Client: The target is the PqqD family protein of the HPr-rel-A system from Sphingobium subterraneum: MTHYRPAGKDALVVRSLDGFTLLYHRPSGQTHLVASPVPEIIQVLQKVDADISTLYEVLAHDFDLGDRAEAIAELTHHVDALVALGLIRPA

The starting minibinder is: MSEIEEIEELVEILEEYLGYSEEEVREILKALGIDLGDEENRKEFIKMLENLVAALERMKEEGIDMKKYTIFSFDPDTGEIKIIPHRIFKKK

Here is the predicted structure of the unmutated complex.
């Protein structure tokens, strides 16, 4: 299973706002406005390298994820997007 | 233009164009981590505020609702947007 981690040490500034979270990526100067489950994914990966299964299990504690297979597919889609944006990387 | 004047202009856009109340603006500034006594924090804060205001302006112009999307990425240099639509997981 592929594990993921943040793309760089101290590269991402995270600021919680009302209704969404701002991610400021220092190396690129780009800003991303995000909503759940993205802030929660980032929070986990800032603490530990994790694969999709681990992200699912952590999120299931606080969220109703519905069908497991569909939730895994949705999490995979989001992780792929975060990799494409340069915010996380495969470990 | 001084850094204070730049912040004041961005606040004006938040209030007058984007419709935030004075209280809502104060909460935004606090959440972004404003510290006018720290030069490095001040420069980064201004960049984040500039990017936030530009993103919010673009969302208003495009009719984008963060309730329907999990990622909105806006490049203010090119004007390009990237959005990732998906069902938002419900918090228990």

Consultant: All structures and effects on binding discussed here are computed estimates, with no experiment behind them.

Client: What happens when the binder's Met66 goes to Trp?

Consultant: Predicted binding is about the same, so the starting design stays the incumbent. From its loop, Met66 touches the target's Phe20, Leu33 and Val34. Trp keeps Phe20 and reaches Gly19 but leaves the other two, while the binder's Met59 picks up Leu33. The gains and losses may simply cancel.

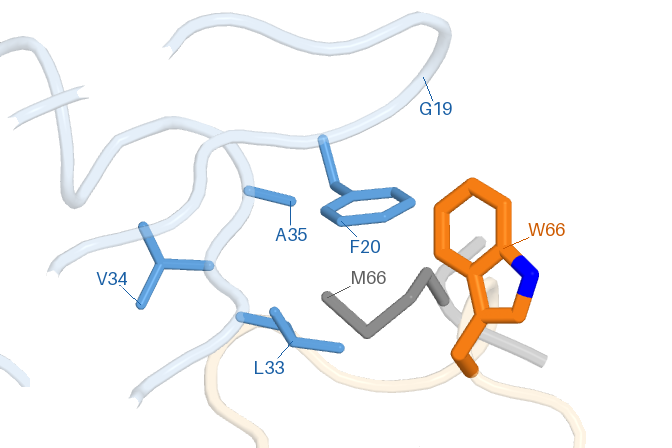
Met66 to Trp beside the target's Gly19, Phe20, Leu33 and Val34, with the old side chain gray, the new one orange and target residues blue. These views use one predicted model apiece and draw its polar contacts as dashes; the discussion ignores those that don't recur across predictions.

Client: How about Ser73 to Asp, in the binder's first strand?

Consultant: That is predicted to weaken binding, and Ser stays. It rests against the target's His32 and hydrogen-bonds to it. Asp keeps the bond, but its packing shifts to the target's Leu85. A charge beside that greasy side chain may be costly.

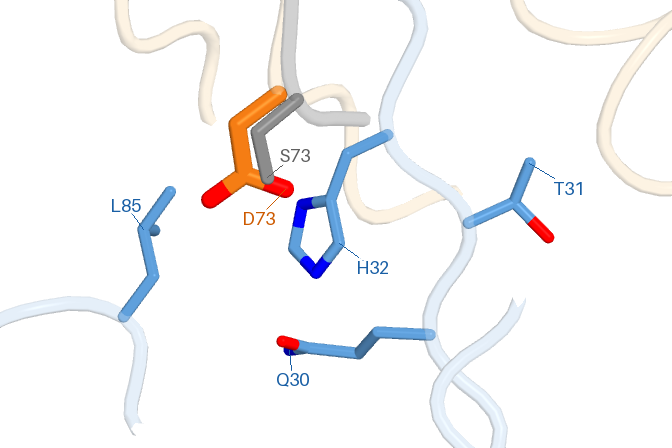
Ser73 to Asp, with the target's His32 and Leu85.

Client: And Ala55 to Trp, in the third helix?

Consultant: By the model, this design is much less likely to bind, so we keep Ala. Both side chains touch the target's Leu33. With Trp, however, the binder's Met66 and Ile71 lose the target's Val34, and its Ser73 no longer lies against the target's His32. The large ring probably pushes the neighboring surfaces apart.

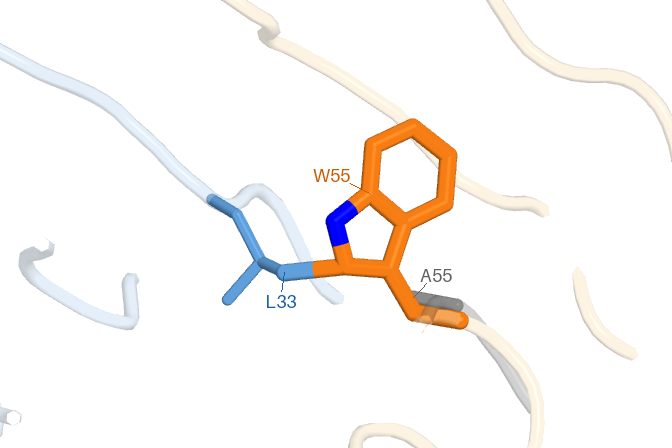
Ala55 to Trp, next to the target's Leu33.

Client: What does Gly33 to Tyr do in the binder?

Consultant: It weakens predicted binding and is set aside. Either residue at this loop position only grazes the target's Arg15, so the cost seems indirect. The binder's Leu52 loses the target's Leu17 and Phe20, and its Glu24 comes near the target's Asp18, pairing like charges. New contacts from the binder's Tyr20 and Ile28 evidently don't compensate. The loop may need glycine's flexibility.

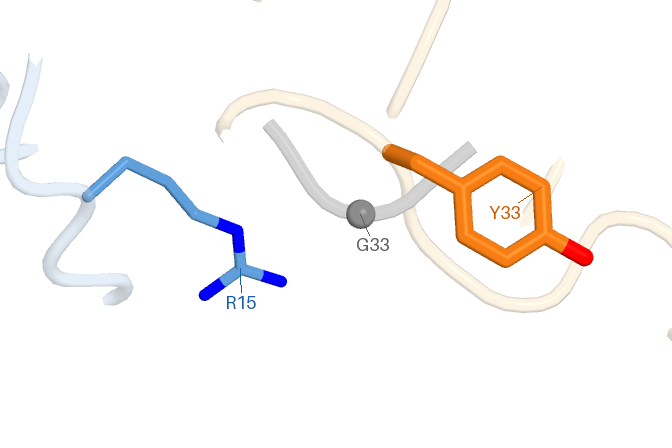
Gly33 to Tyr, near the target's Arg15.

Client: What if Ile71 goes to Thr and Asp75 to Glu?

Consultant: The model sees no real change in binding, and the incumbent stands. Both mutations lie in the binder's first strand. The smaller Thr keeps the target's Val34 but loses Val38, while the longer Glu hydrogen-bonds to the target's Gln30, which Asp hardly reaches. They could offset each other, or each could matter little.

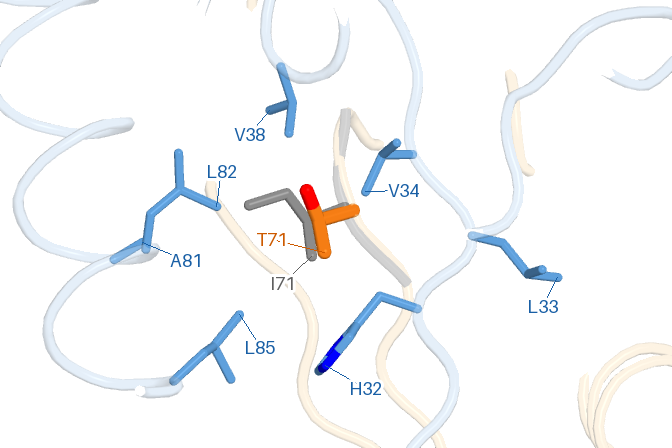
Ile71 to Thr, with the target's Val34 and Val38.

Client: How does Phe72 to Lys fare?

Consultant: Binding is predicted to weaken sharply, so Phe remains. Lys keeps both the backbone hydrogen bond and the packing with the target's Leu33, so the contacts alone don't explain it. Plausibly, a flexible, charged chain is a poor substitute for a ring that shields Leu33 and supports the binder's own core.

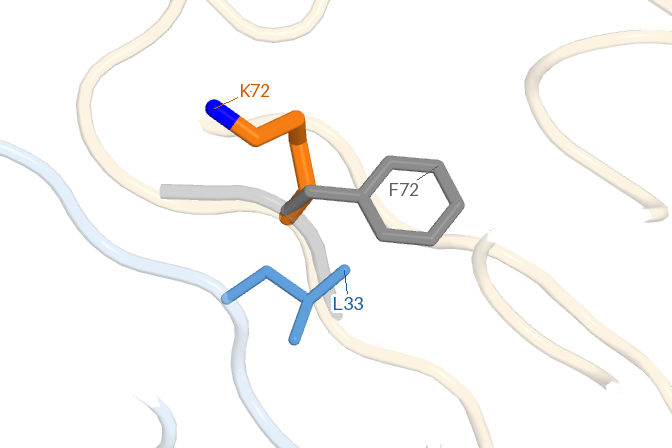
Phe72 to Lys, against the target's Leu33.

Client: What about Pro85 to Gly with Phe89 to Tyr?

Consultant: Together they are predicted to strengthen binding, and this becomes the incumbent. Both sit in the binder's tail. Pro85 has no lasting target contact, while Gly brushes the target's His77 and His78. Phe89 touches the target's Pro37, Phe63, Leu65, Glu74 and Leu75, of which Tyr keeps only Pro37 and Leu65. Elsewhere, the binder's Pro76 settles on the target's Gly29 and Gln30. A more flexible tail might help the binder seat itself, but the contacts offer no clear reason, and neither mutation can be credited alone.

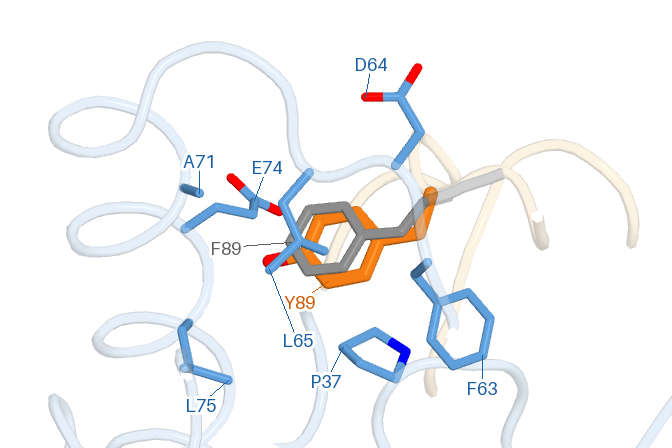
Phe89 to Tyr, among the target's Pro37, Phe63, Leu65, Glu74 and Leu75.

Client: From there, what does the binder's Phe74 to Tyr do?

Consultant: The design is more likely to bind, by the model, so Tyr74 joins Gly85 and Tyr89 in the incumbent. This strand position keeps its backbone hydrogen bond to the target's Thr31, and the added hydroxyl finds no target partner. The changes appear in the binder's tail: His86 makes a backbone hydrogen bond to the target's Glu74, and Tyr89 gains the target's Phe63 and a hydrogen bond to the backbone of Ala71. The benefit therefore looks indirect.

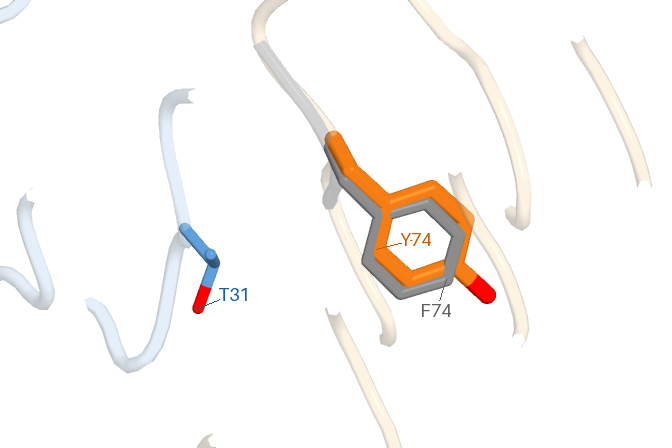
Phe74 to Tyr, beside the target's Thr31.

Client: And a round with Pro76 to Leu and Lys91 to Gly?

Consultant: Predicted binding falls steeply, and neither is kept. Leu gives up the proline's contact with the target's Gly29 and Gln30, and the binder's nearby Tyr74 loses its backbone bond to the target's Thr31. In the tail, Gly lacks the carbon chain that Lys lays on the target's Phe63. Both the strand's end and the tail seem to loosen, though the blame can't be divided.

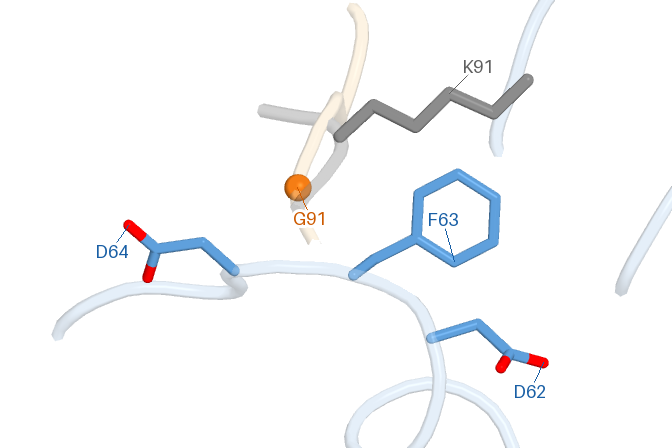
Lys91 to Gly, with the target's Asp62 and Phe63.

Client: What comes of Leu52 to Ile?

Consultant: The model makes this design less likely to bind, so Leu stays. From the binder's third helix, it sits against the target's Phe20, Leu22 and Leu33, and Ile loses Phe20. Ile is equally greasy but branches closer to the backbone, which suggests that shape matters on this patch.

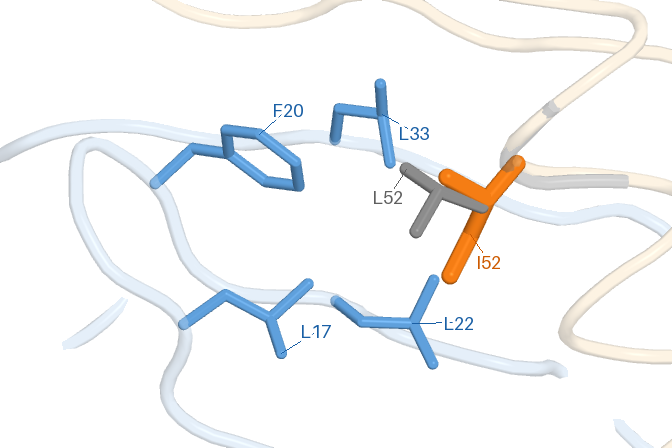
Leu52 to Ile, facing the target's Phe20, Leu22 and Leu33.

Client: How do Tyr69 to Phe and Ser73 to Val fare together?

Consultant: They are predicted to weaken binding greatly, and both are dropped. Loop position 69 only skims the target's Ala35 with either ring. Val73 touches the target's His32 and Leu85 but cannot supply serine's hydrogen bond to His32. The binder's Thr70 and Asp75 also lose their bonds to the target's His78 and Gln30. As with Asp, a larger residue at 73 may unsettle the strand, although Phe69 could contribute.

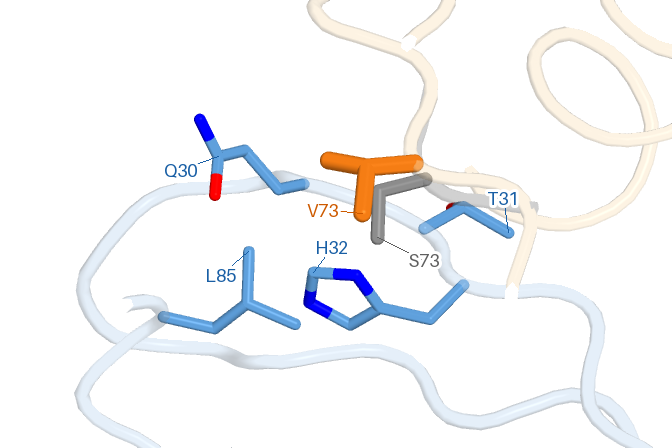
Ser73 to Val, with the target's His32 and Leu85.

Client: What about Met48 to Ser, in the third helix?

Consultant: That design is far less likely to bind, by the model, so Met is retained. Met spans the target's Val13, Leu22 and Tyr24. Ser keeps only Tyr24 and adds a hydrogen bond to the target's Thr31, while the binder's Glu44 loses its salt bridge to the target's Arg26. A polar bond apparently cannot pay for leaving this hydrophobic patch uncovered.

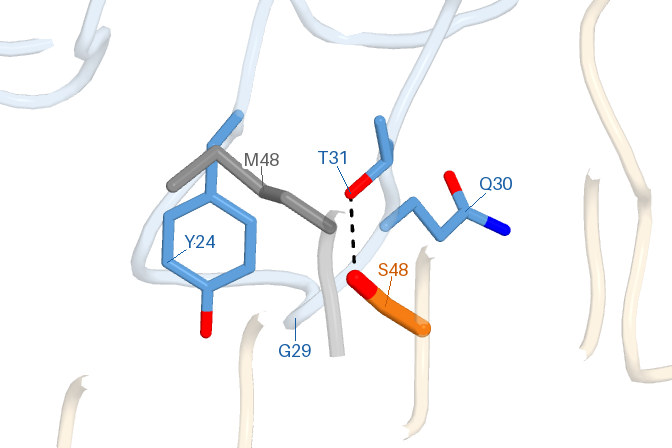
Met48 to Ser near the target's Tyr24 and Thr31, with the old binder laid onto the new pose.

Client: What does Lys91 to Tyr do?

Consultant: It leaves predicted binding essentially level, and the incumbent keeps Lys. Both side chains lie against the target's Phe63. A ring seems to serve about as well as lysine's carbon chain, so the charge is probably dispensable.

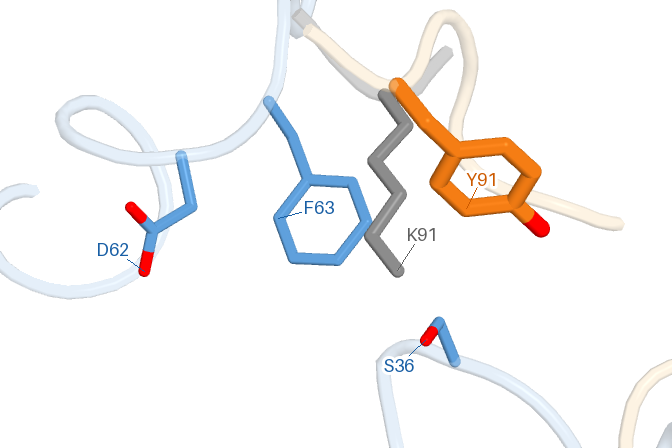
Lys91 to Tyr, beside the target's Phe63.

Client: And Met48 to Ile with Tyr89 to Trp?

Consultant: By the model, binding is about as likely as before, so neither is adopted. Ile covers the same target residues as Met: Val13, Leu22 and Tyr24. Trp keeps the target's Pro37, Phe63 and Leu65, extends to Ser36, Leu59 and Leu75, and forms hydrogen bonds with Ser36 and Glu74. It gives up tyrosine's bonds to the target backbone at Ala71 and Leu75. Both positions appear to accept another bulky hydrophobic residue, though opposing effects could be hidden.

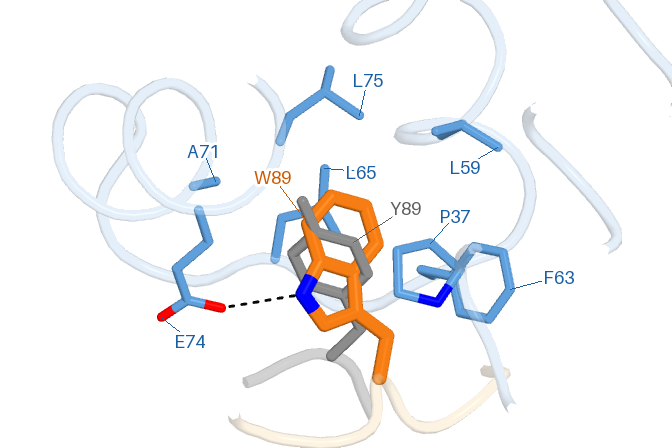
Tyr89 to Trp, among the target's Pro37, Leu59, Phe63, Leu65, Glu74 and Leu75.

Client: What about Met48 to Val with Tyr89 to Ala?

Consultant: This pair is predicted to weaken binding and isn't carried forward. Val holds the target's Leu22 and Tyr24 but falls short of Val13. Ala scarcely reaches the target's Phe63 and abandons the rest of tyrosine's pocket. Lost hydrophobic coverage is the likely cause, at either site or both.

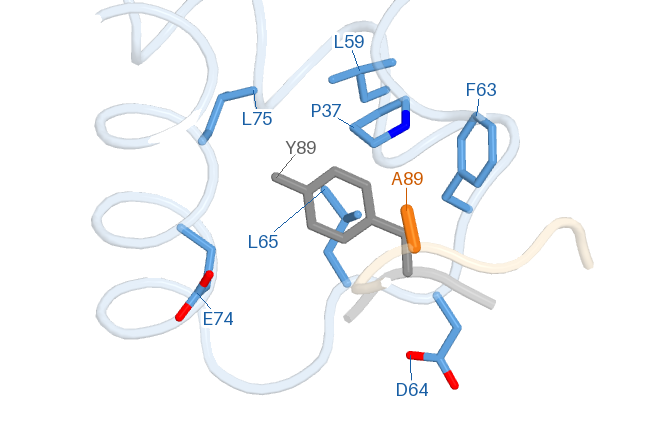
Tyr89 to Ala, with the target's Pro37, Phe63 and Leu65.

Client: How do Leu52 to Glu and Phe72 to Met turn out?

Consultant: Predicted binding is much weaker, and the incumbent holds. Glu forms a salt bridge with the target's Arg15 and keeps Leu22, but loses Phe20 and Leu33. Met72 preserves the backbone bond and packing with the target's Leu33. A charge on the greasy patch is a plausible culprit, but removing the ring at 72 may also hurt, as it does with Lys.

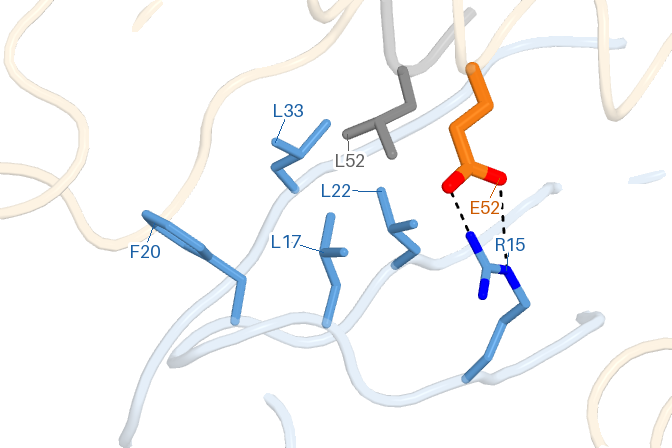
Leu52 to Glu, with the target's Arg15, Phe20, Leu22 and Leu33.

Client: Which design is best overall?

Consultant: The one carrying Phe74 to Tyr, Pro85 to Gly and Phe89 to Tyr. The model is confident of its interface and finds it far more likely to bind than the start. Its sequence is: MSEIEEIEELVEILEEYLGYSEEEVREILKALGIDLGDEENRKEFIKMLENLVAALERMKEEGIDMKKYTIFSYDPDTGEIKIIGHRIYKKK

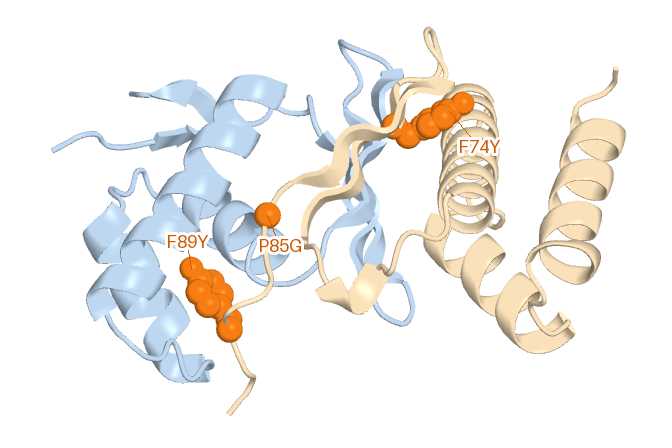
The final complex, with the target pale blue, the binder pale orange and side chains that differ from the start as orange spheres.

Client: So what does this target want from a binder?

Consultant: The predictions favor hydrophobic cover for the target's Val13, Phe20, Leu22, Tyr24 and Leu33. On the binder's helix, that means Met or perhaps Ile at 48, Leu at 52 and a small residue at 55, with Glu44 meeting the target's Arg26 at the edge.

They also favor a binder strand that pairs through its backbone with the target's Thr31, Leu33 and Ala35. It does best with Phe72, a small hydrogen-bonding Ser73 and Tyr74, followed by Pro76.

In the binder's tail, the favored arrangement has Gly85, a large aromatic at 89 against the target's Pro37, Phe63 and Leu65, and Lys or Tyr at 91 to lie on Phe63.

The predictions argue against charges at the binder's 52, 72 and 73, bulk at its 33 and 55, and shrinking the side chains that cover the hydrophobic patches, even in exchange for a new polar bond.